Designing a nanobody against nuclear transport factor 2

A helical phenylalanine, with glutamines and hydrophobic residues for neighbors, marks the site studied here on nuclear transport factor 2 from Schizosaccharomyces pombe. All structures and binding effects below are predicted by computation, and none is measured.

Target sequence: MADYNALATQFTQFYYQTFDSDRSQLSSLYREESMLSFEGAQLQGTKAIVEKLVSLPFQRVQHRISTLDAQPTGTTGSVIVMVTGELLLDEEQMAQRYSQVFHLVNNNGNYYVLNDLFRLNYG

Starting nanobody (VHH): QVQLQESGGGLVQAGGSLRLSCTTSGRTSSLATVSWFRQAPGEEREFVGAIIISIGVAYYADSVKGRFTISRDNAKNTFYLQMNSLKTEDTAVYYCAAALNLKRRNSPEGVDYWGQGTQVTVSS

Predicted complex (target, then binder):
């Protein structure tokens, strides 16, 4: 458990690289018990979560991480991660700011996202 | 310095299965990924799949998704490529590869260390 910051950094790099290139490929990160809150809409399960992400109304996206905080959750090696950052959508010149929280659950060294909370920052 | 040793290659009938192993040694704590590439005669090295070491997440090229599985032995610094439902077009030299970061993942240019390769031949 000594390096939960490195784990969180590597997870978020992989997550956003995958999201920005082909977000349909995020399905392996979620389970049937996983939940996503996306701008207040709550969804549960891999299929619903990935369908929501794929349905988002943009063709091109780039995430830029501004800050990242991570902490272990309990004693099992699971990690909570808070990200703040910027999104560039399609041909927009101005980035939108966002916050996202991941709860990464440790299953014998294999991590998955149990909880995922996403918000655009409006103030 | 990281060394990669593949094993488990060989001849197998179409529809069969084969498991490749990749044993890592040296300064392995710095590795971000272990991946598999393959190269058929006259072709470029092609990404097969990878595992992100810190989180244990594996992912695959579309051509092998659902048939190949990457796993690891936590105790032995060994990674496996389980190949099921093999097709003649899976015939290639398979390379274990490792990278220090996620830049240019899925590309040979992003690989920092290569194994020597092991031949897999799928006969009809």
């Amino acid at each position: 458990m000594a390096d939960y910051n490195a784990l969180a950094t590597q997870f978020t790099q992989f997550y956003y690289q995958t999201f920005d290139s082909d977000r349909s490929q995020l399905s392996s990160l979620y389970r049937e018990e996983s939940m996503l809150s996306f701008e207040g809409a709550q969804l549960q399960g891999t299929k619903a979560i990935v369908e929501k992400l794929v349905s988002l109304p943009f063709q091109r996206v780039q995430h830029r991480i501004s800050t990242l905080d991570a902490q272990p959750t309990g004693t099992t090696g699971s990690v909570i991660v808070m990200v703040t950052g910027e999104l560039l959508l399609d041909e927009e010149q101005m980035a939108q700011r966002y916050s996202q929280v991941f709860h990464l659950v440790n299953n014998n060294g294999n991590y998955y996202v149990l909880n995922d909370l996403f918000r655009l920052n409006y103030g | 310095q990281v060394q990669l040793q593949e094993s488990g290659g060989g001849l197998v009938q179409a529809g069969g299965s084969l498991r490749l192993s990749c044993t890592t040694s040296g300064r392995t704590s710095s590795l971000a990924t272990v991946s598999w590439f393959r190269q058929a005669p006259g072709e470029e090295r092609e990404f097969v799949g990878a595992i992100i070491i810190s989180i244990g997440v594996a992912y695959y090229a579309d051509s092998v998704k659902g048939r190949f599985t990457i796993s690891r032995d936590n105790a032995k610094n060994t990674f496996y490529l389980q190949m099921n439902s093999l097709k003649t077009e899976d015939t290639a030299v398979y390379y274990c590869a490792a990278a220090l970061n996620l830049k240019r993942r899925n590309s040979p240019e992003g690989v920092d260390y290569w194994g020597q390769g092991t031949q897999v031949t799928v006969s009809s």

Residues are numbered sequentially along each chain, without an antibody numbering scheme, so that phenylalanine is target F14. The nanobody reaches it with two binding loops, CDR2 and CDR3. Each design is made from the best one so far, the incumbent, and compared with it. Residues belong to the binder unless marked as the target's.

1. What happens when V34I in CDR1 is paired with R105I in CDR3? V34 makes no lasting target contact, while R105 lies against target F14 and Q17 and hydrogen-bonds to target Q17 and T18. Result: The pair is computed to be strongly unfavorable, and the binder cannot be placed reliably. Isoleucine cannot supply arginine's side-chain hydrogen bonds, a plausible cause, although neither substitution is isolated.

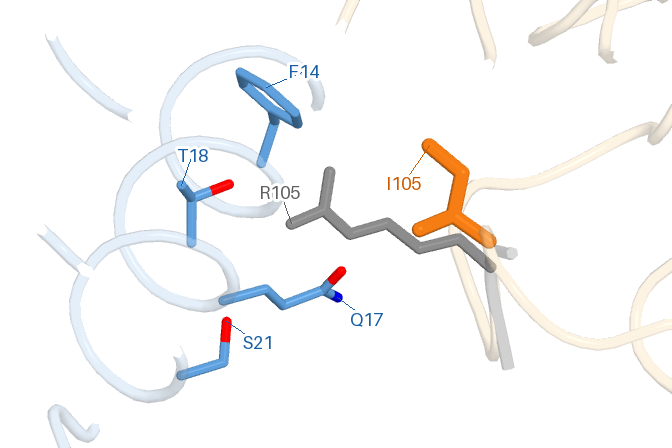
R105I, with the old side chain in gray, the new one in orange, and target F14, Q17, T18 and S21 in blue. In every panel, a dashed line is a polar contact in that particular model; a bond that most other predictions lack is treated as absent in the text.

2. What does I55S do in CDR2? I55 nestles among target L7, F11 and Y111, and its backbone hydrogen-bonds to that of Y111. Result: This substitution is computed to be highly unfavorable. No trustworthy pose emerges, probably because a small, polar serine cannot cover this hydrophobic patch.

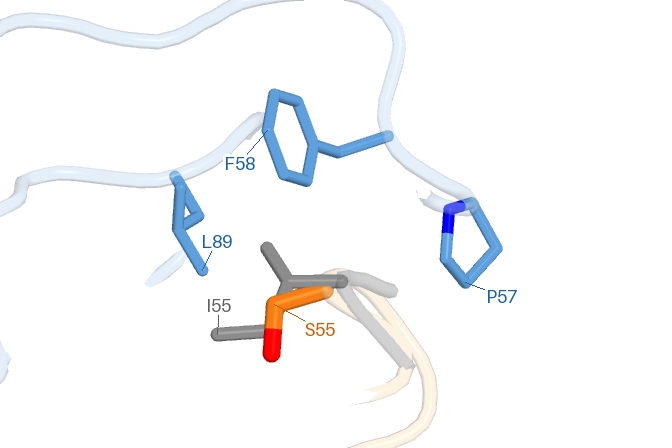
I55S, with the old binder laid onto the new pose and target P57, F58 and L89 drawn.

3. How do V57I in CDR2 and N106G in CDR3 fare together? V57 touches target F14 and L29, and N106 has no regular partner on the target. Result: The design is computed to be about neutral, so the incumbent stays. I57 keeps the same neighbors, and R105 gains a hydrogen bond to the backbone of target F14. Position 57 appears to tolerate an extra carbon.

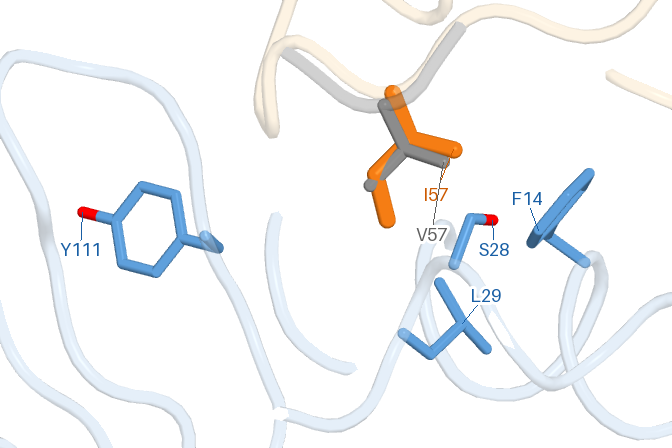
V57I beside target F14, S28, L29 and Y111.

4. What follows from I55V, which shortens the side chain facing target L7, F11 and Y111? Result: The effect is computed to be strongly unfavorable. V55 keeps those contacts and the backbone bond. Elsewhere, K65 gains a hydrogen bond to target Q25, while L102 loses its contact with target Q13 and its backbone bond to target Q17. Valine may fill the patch less snugly, though its own contacts do not explain so large an effect.

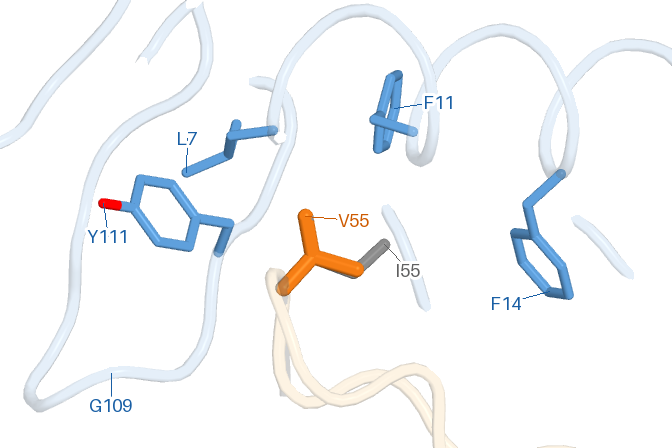
I55V among target L7, F11, F14, G109 and Y111.

5. Y59 in CDR2 rests against target F14, so what does removing its hydroxyl with Y59F do? Result: It is computed to be unfavorable. The ring still meets target F14 and R72 gains a hydrogen bond to target N110, but L102 again loses its contact with target Q13 and its bond to target Q17. The hydroxyl has no evident target partner, so the reason is uncertain.

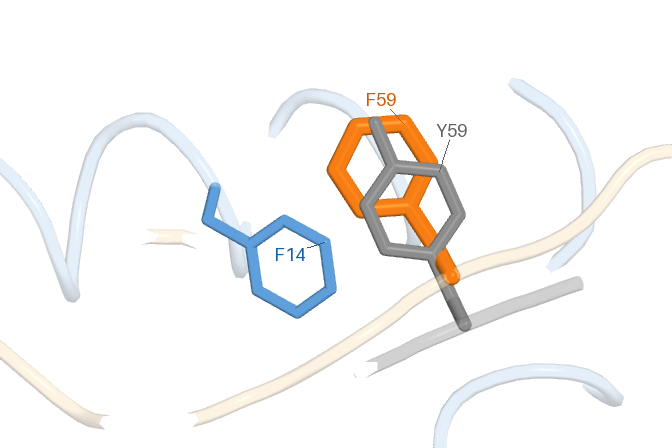
Y59F next to target F14.

6. How does CDR3 respond to L102N? L102 leans on target Q13 and F14, and its backbone hydrogen-bonds to target Q17. Result: Asparagine is computed to be very unfavorable, leaving the binding pose uncertain. It is close to leucine in size, which suggests that nonpolar surface is what matters beside the target's aromatic ring.

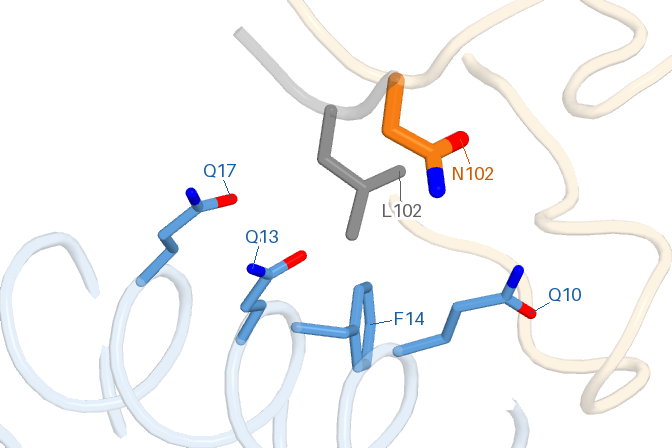
L102N with target Q10, Q13, F14 and Q17.

7. What is the effect of E109S, at a CDR3 position with no persistent target contact? Result: The substitution is computed to be essentially neutral and is not kept. S109 also stays clear of the target, while K65 gains a hydrogen bond to target Q25. The glutamate's charge seems to matter little to the interface.

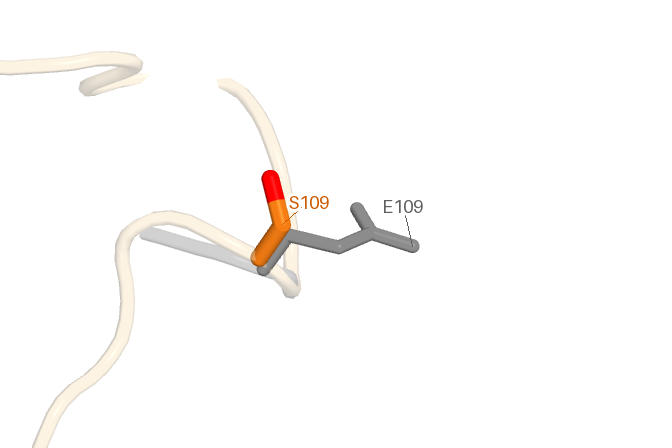
E109S, with no target residue near enough to be drawn.

8. What comes of combining V57R with R105I? V57 contacts target F14 and L29, while R105 touches target F14 and hydrogen-bonds to target Q17 and T18. Result: Together they are computed to be strongly unfavorable, with no dependable pose. A charge beside hydrophobic residues, the loss of the hydrogen bonds at position 105, or both could be responsible.

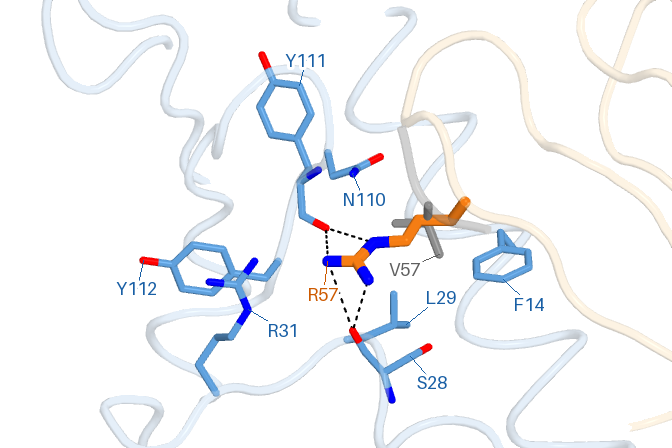
V57R near target residues including F14, S28, L29 and R31.

9. What does R105L do on its own? The arginine lies along target F14 and Q17 and donates hydrogen bonds to target Q17 and T18. Result: Leucine is computed to be highly unfavorable. It still touches target F14 and Q17 but forms neither bond, and the backbone of Y60 gains one to target Q25. Nonpolar contact alone seems insufficient here, a reading that also fits both R105I designs.

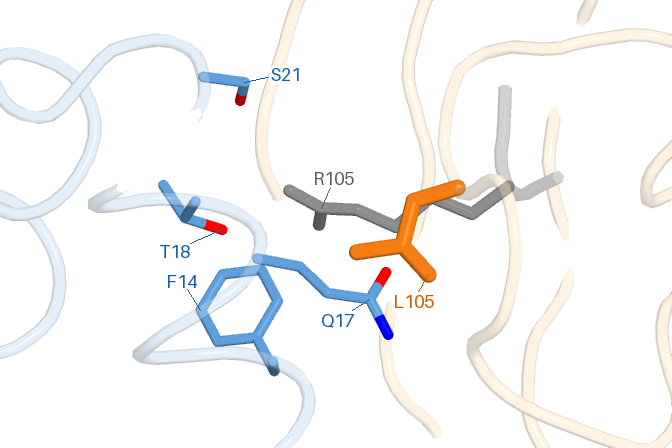
R105L against target F14, Q17, T18 and S21.

10. How does G56Y fare in CDR2, where glycine only grazes target G109 and N110? Result: This design is computed to be very unfavorable, and its placement on the target is unreliable. The rigid, bulky ring may not fit beside the target loop, but there are no dependable contacts to confirm this.

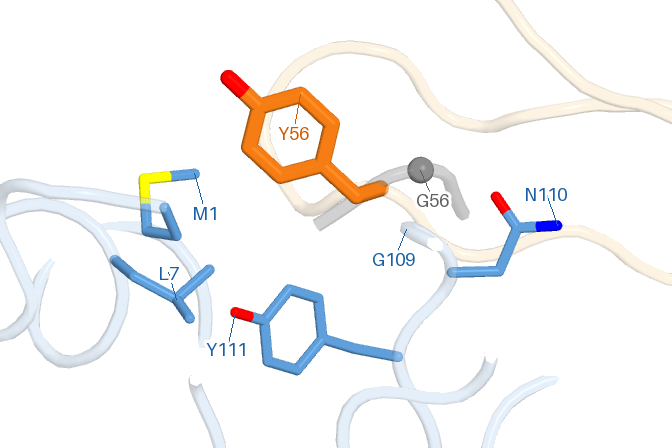
G56Y with target M1, L7, G109, N110 and Y111.

11. What happens with A32N in CDR1 plus I55Y? A32 brushes target Q10, and I55 sits against target L7, F11 and Y111. Result: The combination is computed to be strongly unfavorable and yields no credible pose. Tyrosine may be too large for the space isoleucine occupies, although A32N could contribute.

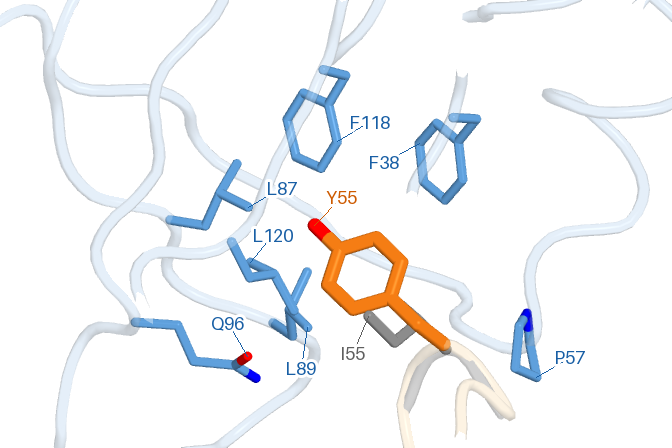
I55Y, with the old binder laid onto the new pose and target residues including F38, L89 and F118 drawn.

12. What does I52Q do at a CDR2 position that contacts target Q10 and F14? Result: Glutamine is computed to be highly unfavorable, and the complex can no longer be modelled with confidence. A polar amide is probably a poor replacement for hydrocarbon against target F14.

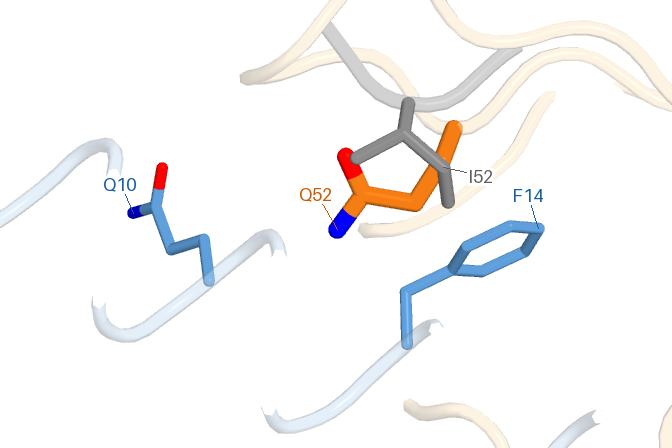
I52Q beside target Q10 and F14.

13. How do S54L in CDR2 and R105Q perform together? S54 hydrogen-bonds to target Q10, while R105 touches target F14 and bonds to target Q17 and T18. Result: They are computed to be strongly unfavorable. L54 meets target A6, L7 and Q10 without the hydrogen bond, and Q105 touches and bonds to target Q17 alone. I55 also loses target L7, and L102 loses target F14. Leucine may crowd its neighbor or glutamine may lack reach, but the effects cannot be separated.

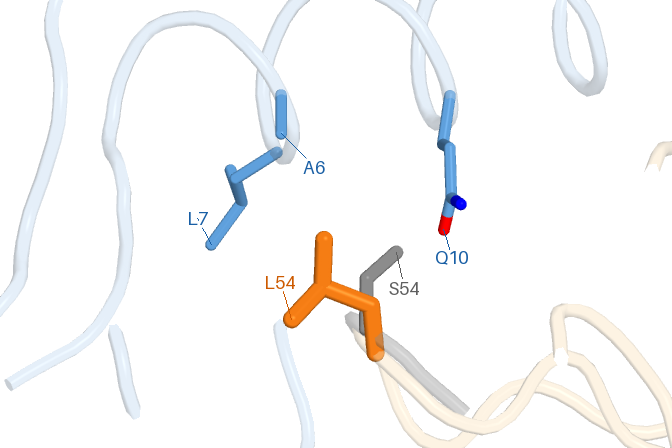
S54L with target A6, L7 and Q10.

14. What follows from I52V, which trims the side chain touching target Q10 and F14? Result: The substitution is computed to be favorable, and this design becomes the incumbent. V52 keeps both partners, so the contacts do not explain the gain. Taken with I52Q, it suggests that the position prefers a compact nonpolar group, perhaps letting CDR2 settle closer.

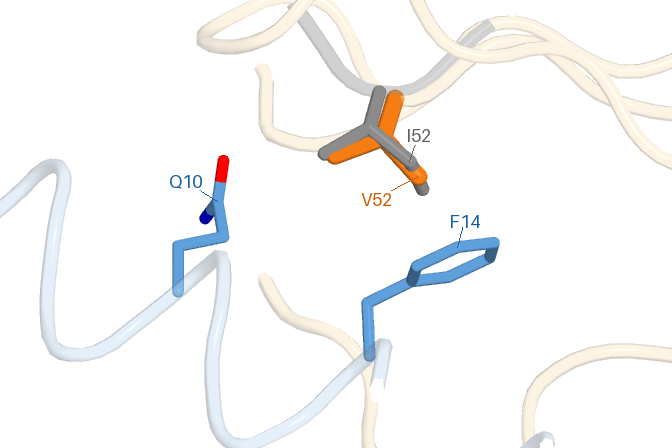
I52V beside target Q10 and F14.

15. What does I55V do with V52 in place? In this incumbent, I55 touches target L7, F11, F14 and Y111. Result: It is computed to be unfavorable and is not kept. V55 retains the backbone bond to target Y111 but loses target F14, while S54 gains contact with target L7 and a backbone bond to target Q10. In both backgrounds, isoleucine's extra carbon appears to help fill the patch.

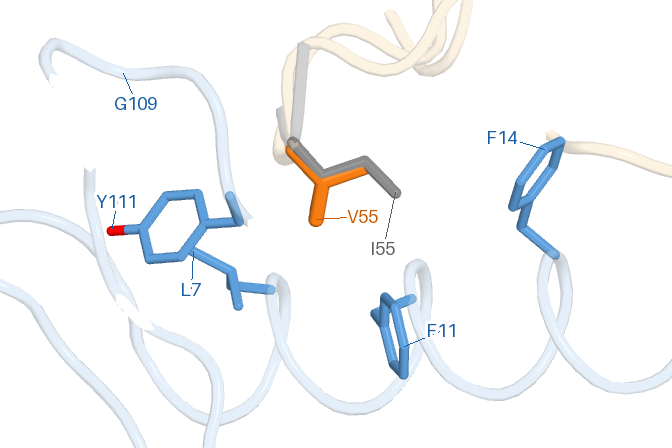
I55V among target L7, F11, F14, G109 and Y111.

16. What is the effect of G56Q, where glycine makes only glancing contact with target G109 and N110? Result: Glutamine is computed to be favorable and joins V52 in the incumbent. Q56 lies against both loop residues and makes a backbone hydrogen bond to target N110, while framework R72 loses its bond to the backbone of target G109. A flexible, polar side chain may follow this loop in a way that tyrosine's ring cannot.

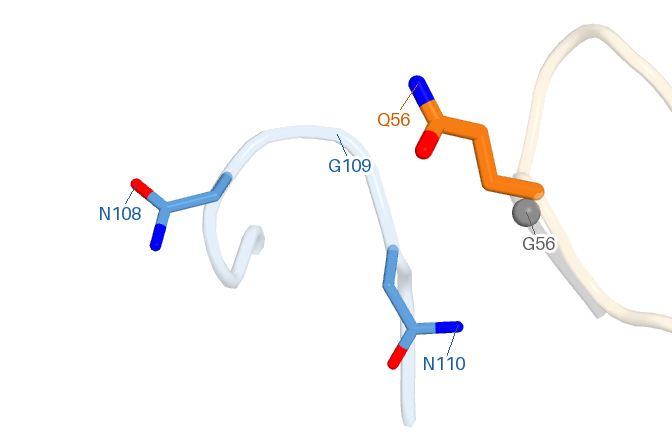
G56Q alongside target N108, G109 and N110.

17. What comes of V57A together with K103Y in CDR3? V57 contacts target F14 and L29, and K103 has no sustained target contact. Result: The pair is computed to be slightly favorable, and both are carried forward. A57 keeps only target F14, and Y103 skims target Q13. I55 gains contact with target F14 and the backbone of Y60 bonds to target Q25, but D62 approaches the like charge of target D22, and R105 loses its contact with target F14 and its bond to that residue's backbone. The binder may shift a little, and neither substitution can be credited alone.

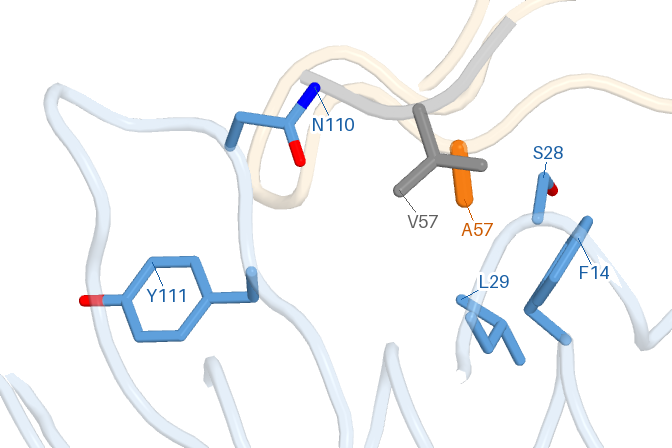
V57A with target F14, S28, L29, N110 and Y111.

The best design overall carries I52V, G56Q, V57A and K103Y. It is computed to be far more favorable than the start, and its interface is predicted with confidence.

Final sequence: QVQLQESGGGLVQAGGSLRLSCTTSGRTSSLATVSWFRQAPGEEREFVGAIVISIQAAYYADSVKGRFTISRDNAKNTFYLQMNSLKTEDTAVYYCAAALNLYRRNSPEGVDYWGQGTQVTVSS

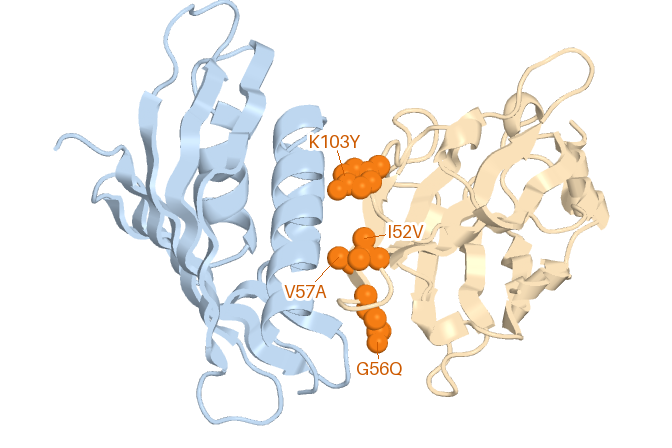
The whole final complex, with the target in pale blue, the binder in pale orange, and side chains that differ from the start as orange spheres.

The predictions favor a binder that surrounds target F14 with nonpolar surface, here from V52, I55, A57, Y59 and L102. Size matters within this group. Position 52 does best with valine, whereas position 55 prefers isoleucine, which also covers target L7, F11 and Y111 and pairs with the backbone of Y111. Tyrosine is preferred to phenylalanine at 59, and leucine to asparagine at 102. Position 57 appears more forgiving, accepting alanine, valine or isoleucine.

Around that core, the predictions favor polar partners. In the final model, S54 hydrogen-bonds to target Q10, Q56 to the backbone of target G109, and the long R105 to target Q17, T18 and S21. Framework K65 forms a salt bridge with target D22, though no design tests its value. The predictions argue against polar side chains at 52, 55 and 102, a shorter side chain at 55, a bulky ring at 56, and a purely hydrophobic replacement for the arginine at 105.